The target is a WYL domain-containing protein from Actinomycetes, and the sequence used here may be only one domain of it: MRWVIDAVAKVTIDAPVDGLEPIDSPVVNIGVLGELARACLLGRRVEFKHSQRNGATKDRRVDPLAMVNTVRRWYLVAFDVDTDDWQTYRVDRISDVAVSQMPIRSHTFPGPSVDEWVTRQLSAGWQQVTATVRVHATVDTVQRWVAPAWGAIEQETTRTTIVHAGAESYESIARWLLLLQADIEVLEPNELRTAFVHVAQQAARAAQPG
The starting design is a 65-residue minibinder: SANSREYLLGKGYGPDVAELLRKPNPSTPEERAELIKAVDAALKEYPDDPELNVFLEVYRAYLEQ

Backbone model:
Amino acid sequence: MRWVIDAVAKVTIDAPVDGLEPIDSPVVNIGVLGELARACLLGRRVEFKHSQRNGATKDRRVDPLAMVNTVRRWYLVAFDVDTDDWQTYRVDRISDVAVSQMPIRSHTFPGPSVDEWVTRQLSAGWQQVTATVRVHATVDTVQRWVAPAWGAIEQETTRTTIVHAGAESYESIARWLLLLQADIEVLEPNELRTAFVHVAQQAARAAQPG
Amino acid sequence: SANSREYLLGKGYGPDVAELLRKPNPSTPEERAELIKAVDAALKEYPDDPELNVFLEVYRAYLEQ
């Protein structure tokens, strides 16, 4: 029983998700998920085709470590034997999986944990802007919403927390912060104040008749 | 043949597990709930089969999204 659980790392990102679940989330083939999970369980080398952002595919040979599930996506964490480095692959971009009879090699994993490492890899592409705010809530309350990928928190007083947030836009930061359902003071920058005004105007329009 | 469902079907599990492995992905909340029940029942029927269990645990997580 424990071995089955250890073969599949289930990770929930502890950050709020903008809005409702996406209607058009990429469909992952359960057969592909199952084959990759079995390769992790058995400690076997895997070959597959990986679709890149430009539409090109590339053949990969990897020693799989773990499967990671976030709210919206599945990832394979594996050592790429051709590039000699650890990689995180989106499973929805994986096809033509072949599980080898060859056992994996021993590799040193660079991070403190798989879930933390994957979270950092994913956040690097989406923190285009940063902001600092005061939240009128305890650090423990705020901590449930802020993952390391989104920024840092620090206790200011027993009743207030400072949040150093990052996202792809100030509007995304504003919408995310409103999910905390606490009073917020923008410390910097002014662009976040403007984003809050824009979000408030959008909300006011939604409330209007006709 | 590299598909995990086909691999597991070839191992000759009982009829409830075989049926589960043949079912398409659910399209309704009711179908999803029935599949989760079937997965939980299969985990009870075969508690010591690592290859089936890793598939079932992944499928259960997939169904809960």
Every structure and every binding call below comes out of structure prediction; none of it was measured.

The first variant carries a single substitution, S4V, near the start of the binder's helix 1. In the starting design, the S4 side chain hydrogen-bonds to the backbone of target G31, its backbone hydrogen-bonds to target E35, and the residue sits against G34 and E35. Predicted binding is much weaker, so the starting design remains the running best. The model no longer places the binder with confidence, leaving no new contacts to read. A likely reason is that valine has no hydroxyl with which to replace the side-chain hydrogen bond.

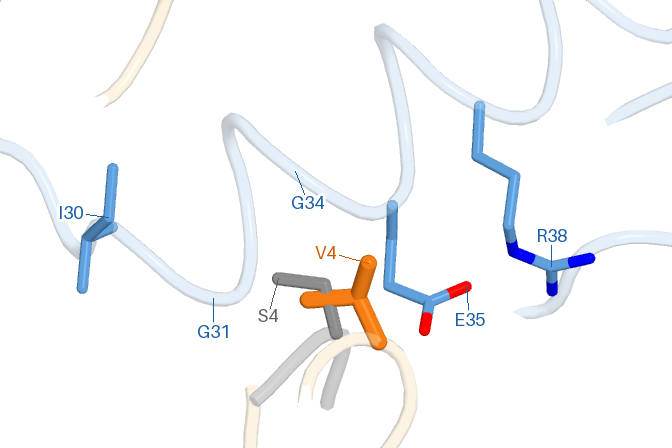
Close-up of S4V, with target residues I30, G31, G34, E35 and R38 drawn. In every panel, a dashed line is a polar contact in that particular model; some don't hold up in repeat predictions, and the text doesn't count them.

The next variant combines two substitutions in helix 4, the binder's C-terminal helix: F55Y and A61Q. F55 lies against target I30, and A61 against target W74. Together they are predicted to be beneficial, and the pair becomes the running best. Y55 now rests on G34, while Q61 reaches K10 and W74 and hydrogen-bonds to N69. Elsewhere, the S4 side chain now hydrogen-bonds to the backbone of G34 and E35, and E51 trades its salt bridge with R38 for contact with L41. The longer, polar glutamine plausibly helps by reaching N69, but the two changes were not separated, so neither can claim the gain.

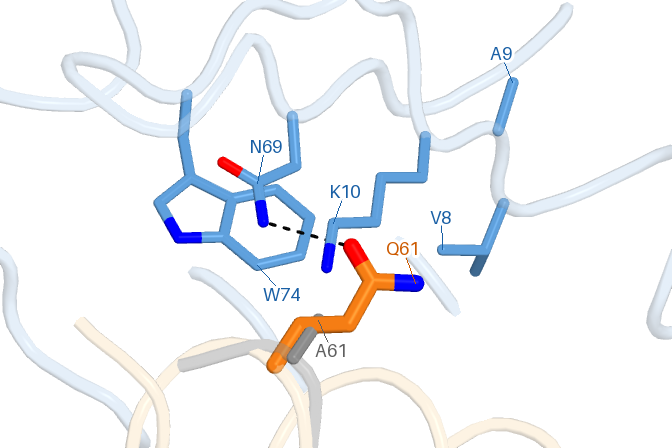
Close-up of A61Q, with target residues V8, A9, K10, N69 and W74 drawn.

S4V is now tried on this new background. Here S4 is more heavily engaged: its side chain hydrogen-bonds to E35 and to the backbone of G34 and E35, and its own backbone also bonds to E35. The variant is expected to be a much weaker binder, and the running best stands. Again no reliable placement emerges. The loss fits the removal of a hydroxyl from a polar spot.

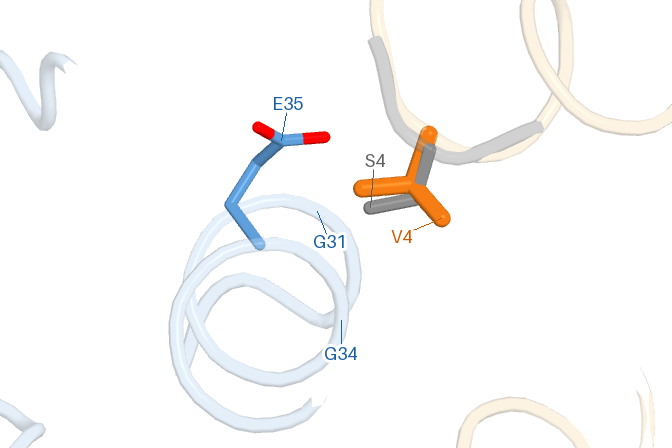
Close-up of S4V laid onto the earlier design's pose, with target residues G31, G34 and E35 drawn.

Two helix 4 substitutions come next, E51Q and V58T. E51 packs against target L41, with R38 nearby, and V58 sits among V8, L33 and W74. Predicted binding is sharply reduced, and the running best is unchanged. The predicted complex loses its definition, so there are no new contacts to compare. E51Q removes a negative charge and V58T makes a greasy contact more polar; either could hurt, and this variant cannot say which does.

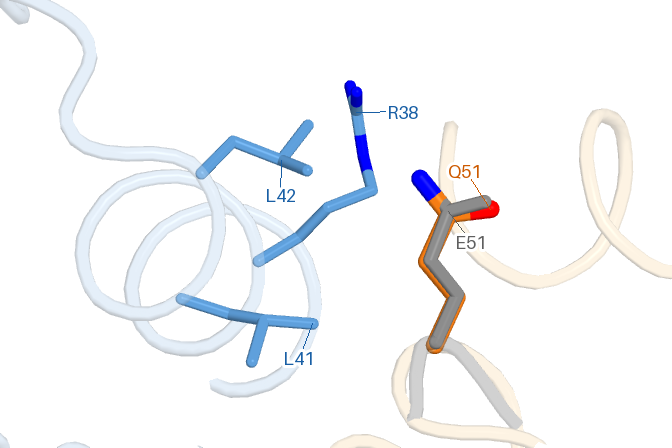
Close-up of E51Q laid onto the earlier design's pose, with target residues R38, L41 and L42 drawn.

The following variant has E51Q alone, with V58 left in place. The glutamate being replaced still touches L41. This single substitution is predicted to be strongly deleterious, and it is not kept. The model offers no dependable pose. Glutamine is nearly the same size as glutamate but uncharged, so the loss suggests that the negative charge matters, probably because the target's positive R38 is close by.

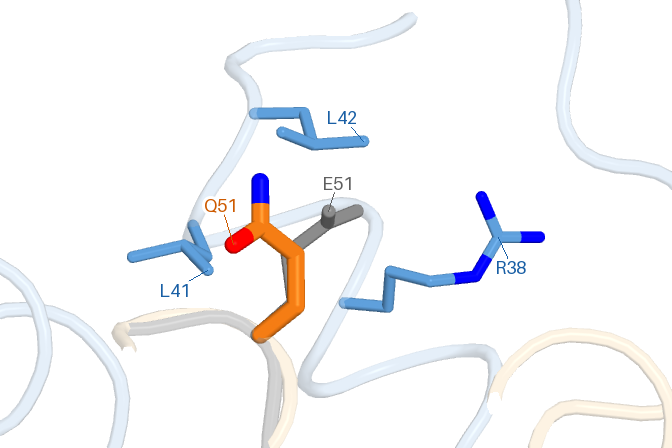
Close-up of E51Q on its own, laid onto the earlier design's pose, with target residues R38, L41 and L42 drawn.

At the same position, E51R swaps the acid for a base, again replacing a side chain that packs on L41. Predicted binding is far weaker, and the running best holds. The binder is once more left without a trustworthy position. Placing a positive charge near R38 should be repulsive, which is in keeping with the result.

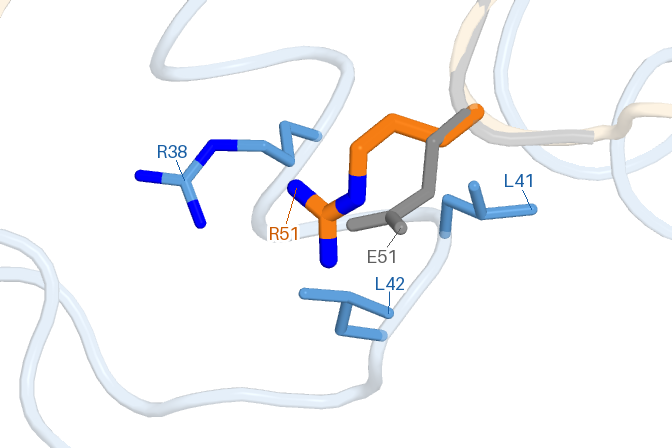
Close-up of E51R laid onto the earlier design's pose, with target residues R38, L41 and L42 drawn.

Another pair follows: P50A, at the start of this stretch of helix 4, and Q61E, farther along it. P50 packs on target W3 and L41; Q61 packs on K10 and W74 and hydrogen-bonds to N69. The double variant is expected to be a much weaker binder and is dropped. No confident interface remains. The contacts do not explain why: a negative charge near K10 might have been expected to help, and P50A could be responsible instead.

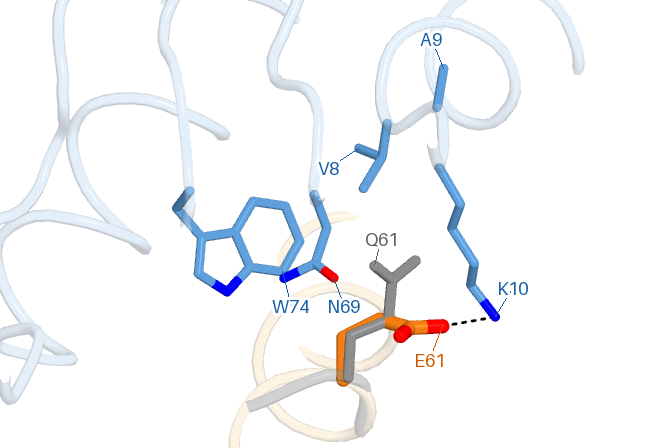
Close-up of Q61E, with target residues V8, A9, K10, N69 and W74 drawn.

V58Y puts a large aromatic ring in the middle of helix 4, where V58 nestles against V8, L33 and W74 of the target. The substitution is predicted to be severely deleterious, leaving the running best as it was. The modelled complex is no longer well defined. The simplest inference is size: tyrosine is much bulkier than valine and may not fit among those three residues.

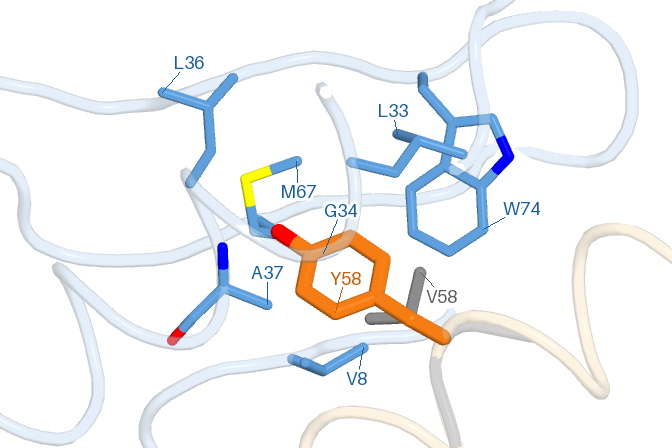
Close-up of V58Y laid onto the earlier design's pose, with target residues V8, L33, G34, L36, A37, M67 and W74 drawn.

A2D changes a residue in the loop leading into helix 1. A2 makes no lasting contact with the target. Predicted binding is improved, and A2D is carried forward into a new running best. D2 now packs on target G31, while E57 gives up its contact with V8. The larger side chain evidently reaches a surface that alanine did not, though whether its charge contributes is not clear from the contacts.

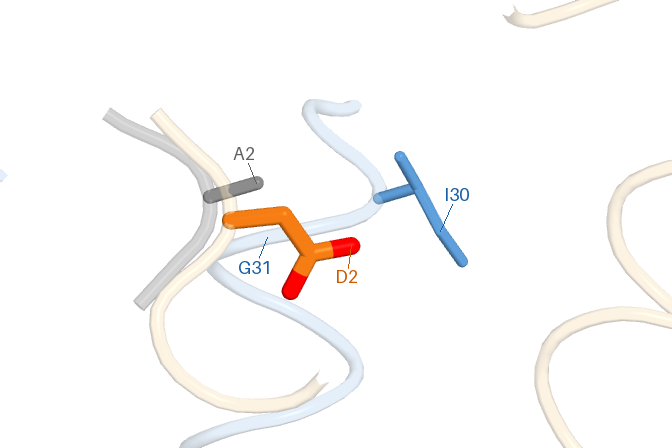
Close-up of A2D, with target residues I30 and G31 drawn.

With D2 in place, S4V is tested again. S4 still packs on G34 and hydrogen-bonds to E35 through both its side chain and its backbone. The variant is predicted to bind much more weakly, and the running best is retained. This time the binder settles in a different pose, in which V4 makes only slight contact with target L42. The polar contacts around E35 are gone, consistent with valine being unable to supply a side-chain hydrogen bond.

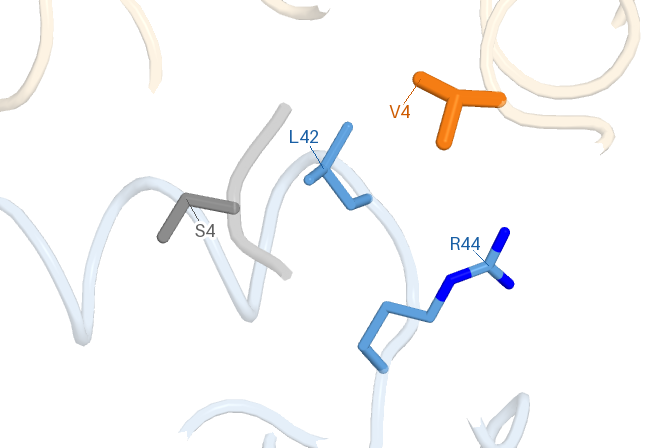
Close-up of S4V with the old binder laid onto the new pose, with target residues L42 and R44 drawn.

Y7D lies one helical turn further along helix 1, where Y7 only grazes target R38. Its predicted effect is neutral, and the substitution is not carried forward. D7 packs on R38 and forms a salt bridge with it. That opposite-charge pairing makes chemical sense, yet it yields no predicted advantage; perhaps it merely offsets the loss of the tyrosine ring.

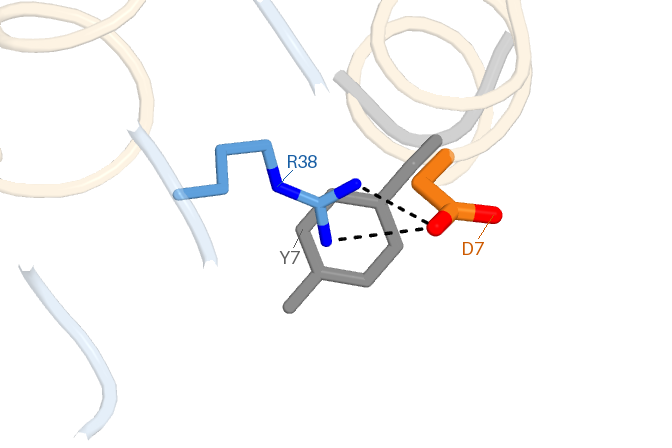
Close-up of Y7D, with target residue R38 drawn.

E51R returns on the D2 background, where E51 still packs on L41. Predicted binding is again greatly reduced, so the running best keeps its glutamate. As before, the model cannot settle on a pose. The change of background does not rescue arginine, as one would expect if its charge clashes with that of R38.

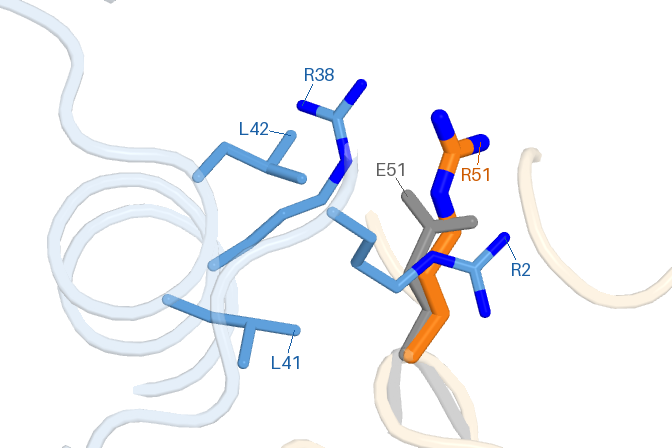
Close-up of E51R laid onto the earlier design's pose, with target residues R2, R38, L41 and L42 drawn.

The next variant joins E51V to Q65V, the latter at the binder's last residue. E51 packs on L41, and Q65 hydrogen-bonds to target N69. The pair is expected to be a far weaker binder and is set aside. No firm placement survives. Valine can still offer L41 a greasy surface, so the loss of charge at 51 is a reasonable suspect, but Q65V also removes a polar group and its share is unknown.

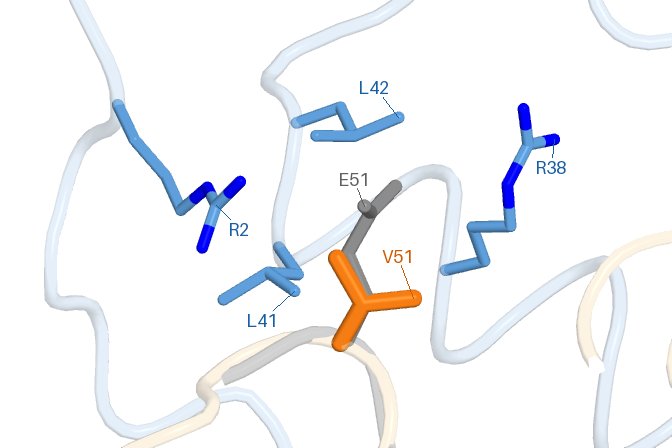
Close-up of E51V laid onto the earlier design's pose, with target residues R2, R38, L41 and L42 drawn.

E51N substitutes a shorter, neutral, polar side chain for the glutamate on L41. It too is predicted to be strongly deleterious, and the running best does not move. The binder shifts to another pose, where N51 packs on target Q87, hydrogen-bonds to it through both side chain and backbone, and reaches the backbone of W86 and T88 with its side chain. These bonds do not make up for the original interface; without the acid, the preference for the R38 region may be weakened.

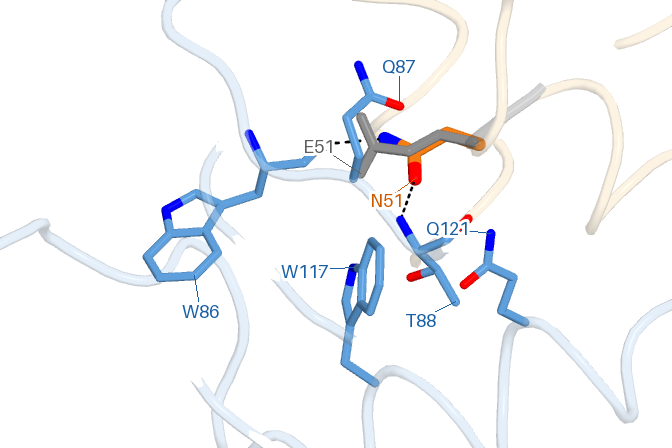
Close-up of E51N with the old binder laid onto the new pose, with target residues W86, Q87, T88, W117 and Q121 drawn.

N3K falls at the beginning of helix 1, where N3 packs on target E35. Predicted binding is stronger, and the variant becomes the running best. K3 packs on the same glutamate, so the list of contacts hardly changes. What does change is charge: a positive lysine beside a negative E35 is a plausible source of the gain, although no salt bridge is modelled.

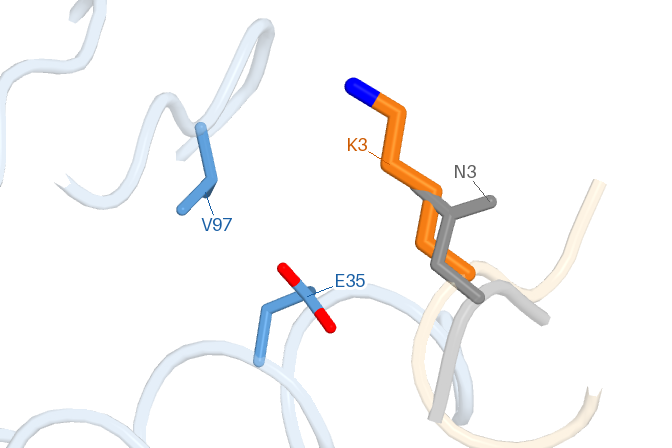
Close-up of N3K, with target residues E35 and V97 drawn.

S4V is then placed beside the new K3. S4 retains its side-chain hydrogen bonds to E35 and to the backbone of G34 and E35, plus its own backbone bond to E35. The substitution is predicted to be highly deleterious, and S4 stays. V4 now packs on G31, V54 gains contact with W3, and E51 loses L41. The hydrogen bonds at position 4 disappear, and a greasy contact with glycine seems a poor replacement.

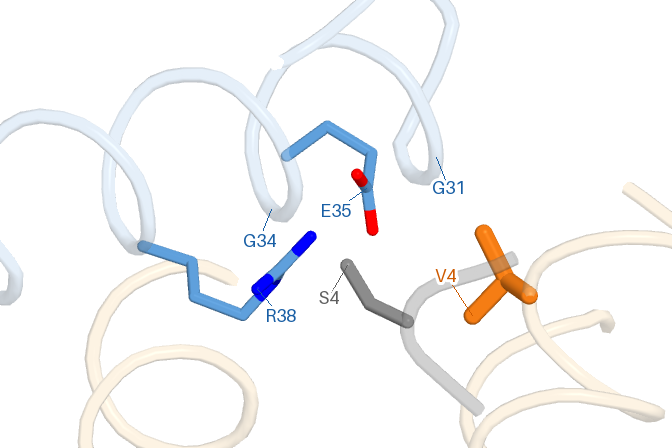
Close-up of S4V beside K3, with target residues G31, G34, E35 and R38 drawn.

The overall best is therefore the design carrying A2D, N3K, F55Y and A61Q, which is predicted to bind far better than the starting design: SDKSREYLLGKGYGPDVAELLRKPNPSTPEERAELIKAVDAALKEYPDDPELNVYLEVYRQYLEQ

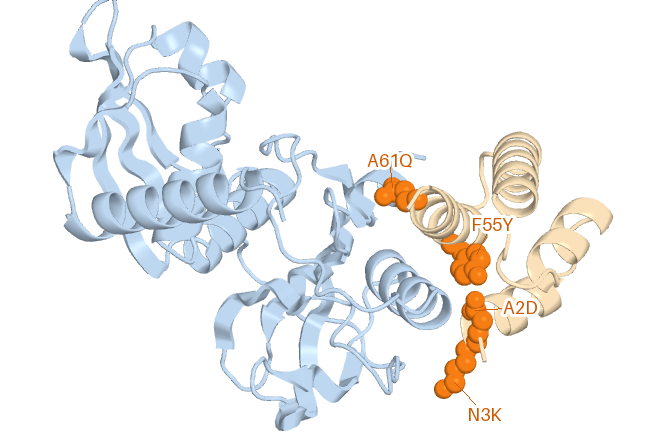
The whole final complex, with the target in pale blue, the binder in pale orange, and the side chains that differ from the start as orange spheres.

What the predictions favor for this target is a binder that matches both its charges and its greasy surface. Position 4 wants a small side chain with a hydroxyl: serine serves G34 and E35, and valine fails on every background tried. Position 51 wants glutamate. Glutamine, arginine and asparagine each fail alone, and valine fails alongside Q65V, so the common thread is the missing negative charge near R38. Position 58 suits valine, between V8 and W74; tyrosine is probably too big, while threonine remains unjudged because it came with E51Q.

At the start of the binder, aspartate at 2 and lysine at 3 are both favored, the latter probably for its charge beside E35. Position 7 is tolerant, with tyrosine and aspartate predicted to be equivalent against R38. Tyrosine at 55 and glutamine at 61 are favored as a pair, with glutamine's hydrogen bond to N69 the more visible new feature. P50A and Q61E fail together, so neither is settled, and Q65 is equally unresolved. V54, Y59 and Y62 were never varied, but they cover the greasy patch formed by I30, L33, A37 and L41 and are sensible to keep. The things to avoid are losing the hydroxyl at 4, neutralizing or reversing the charge at 51, and crowding position 58.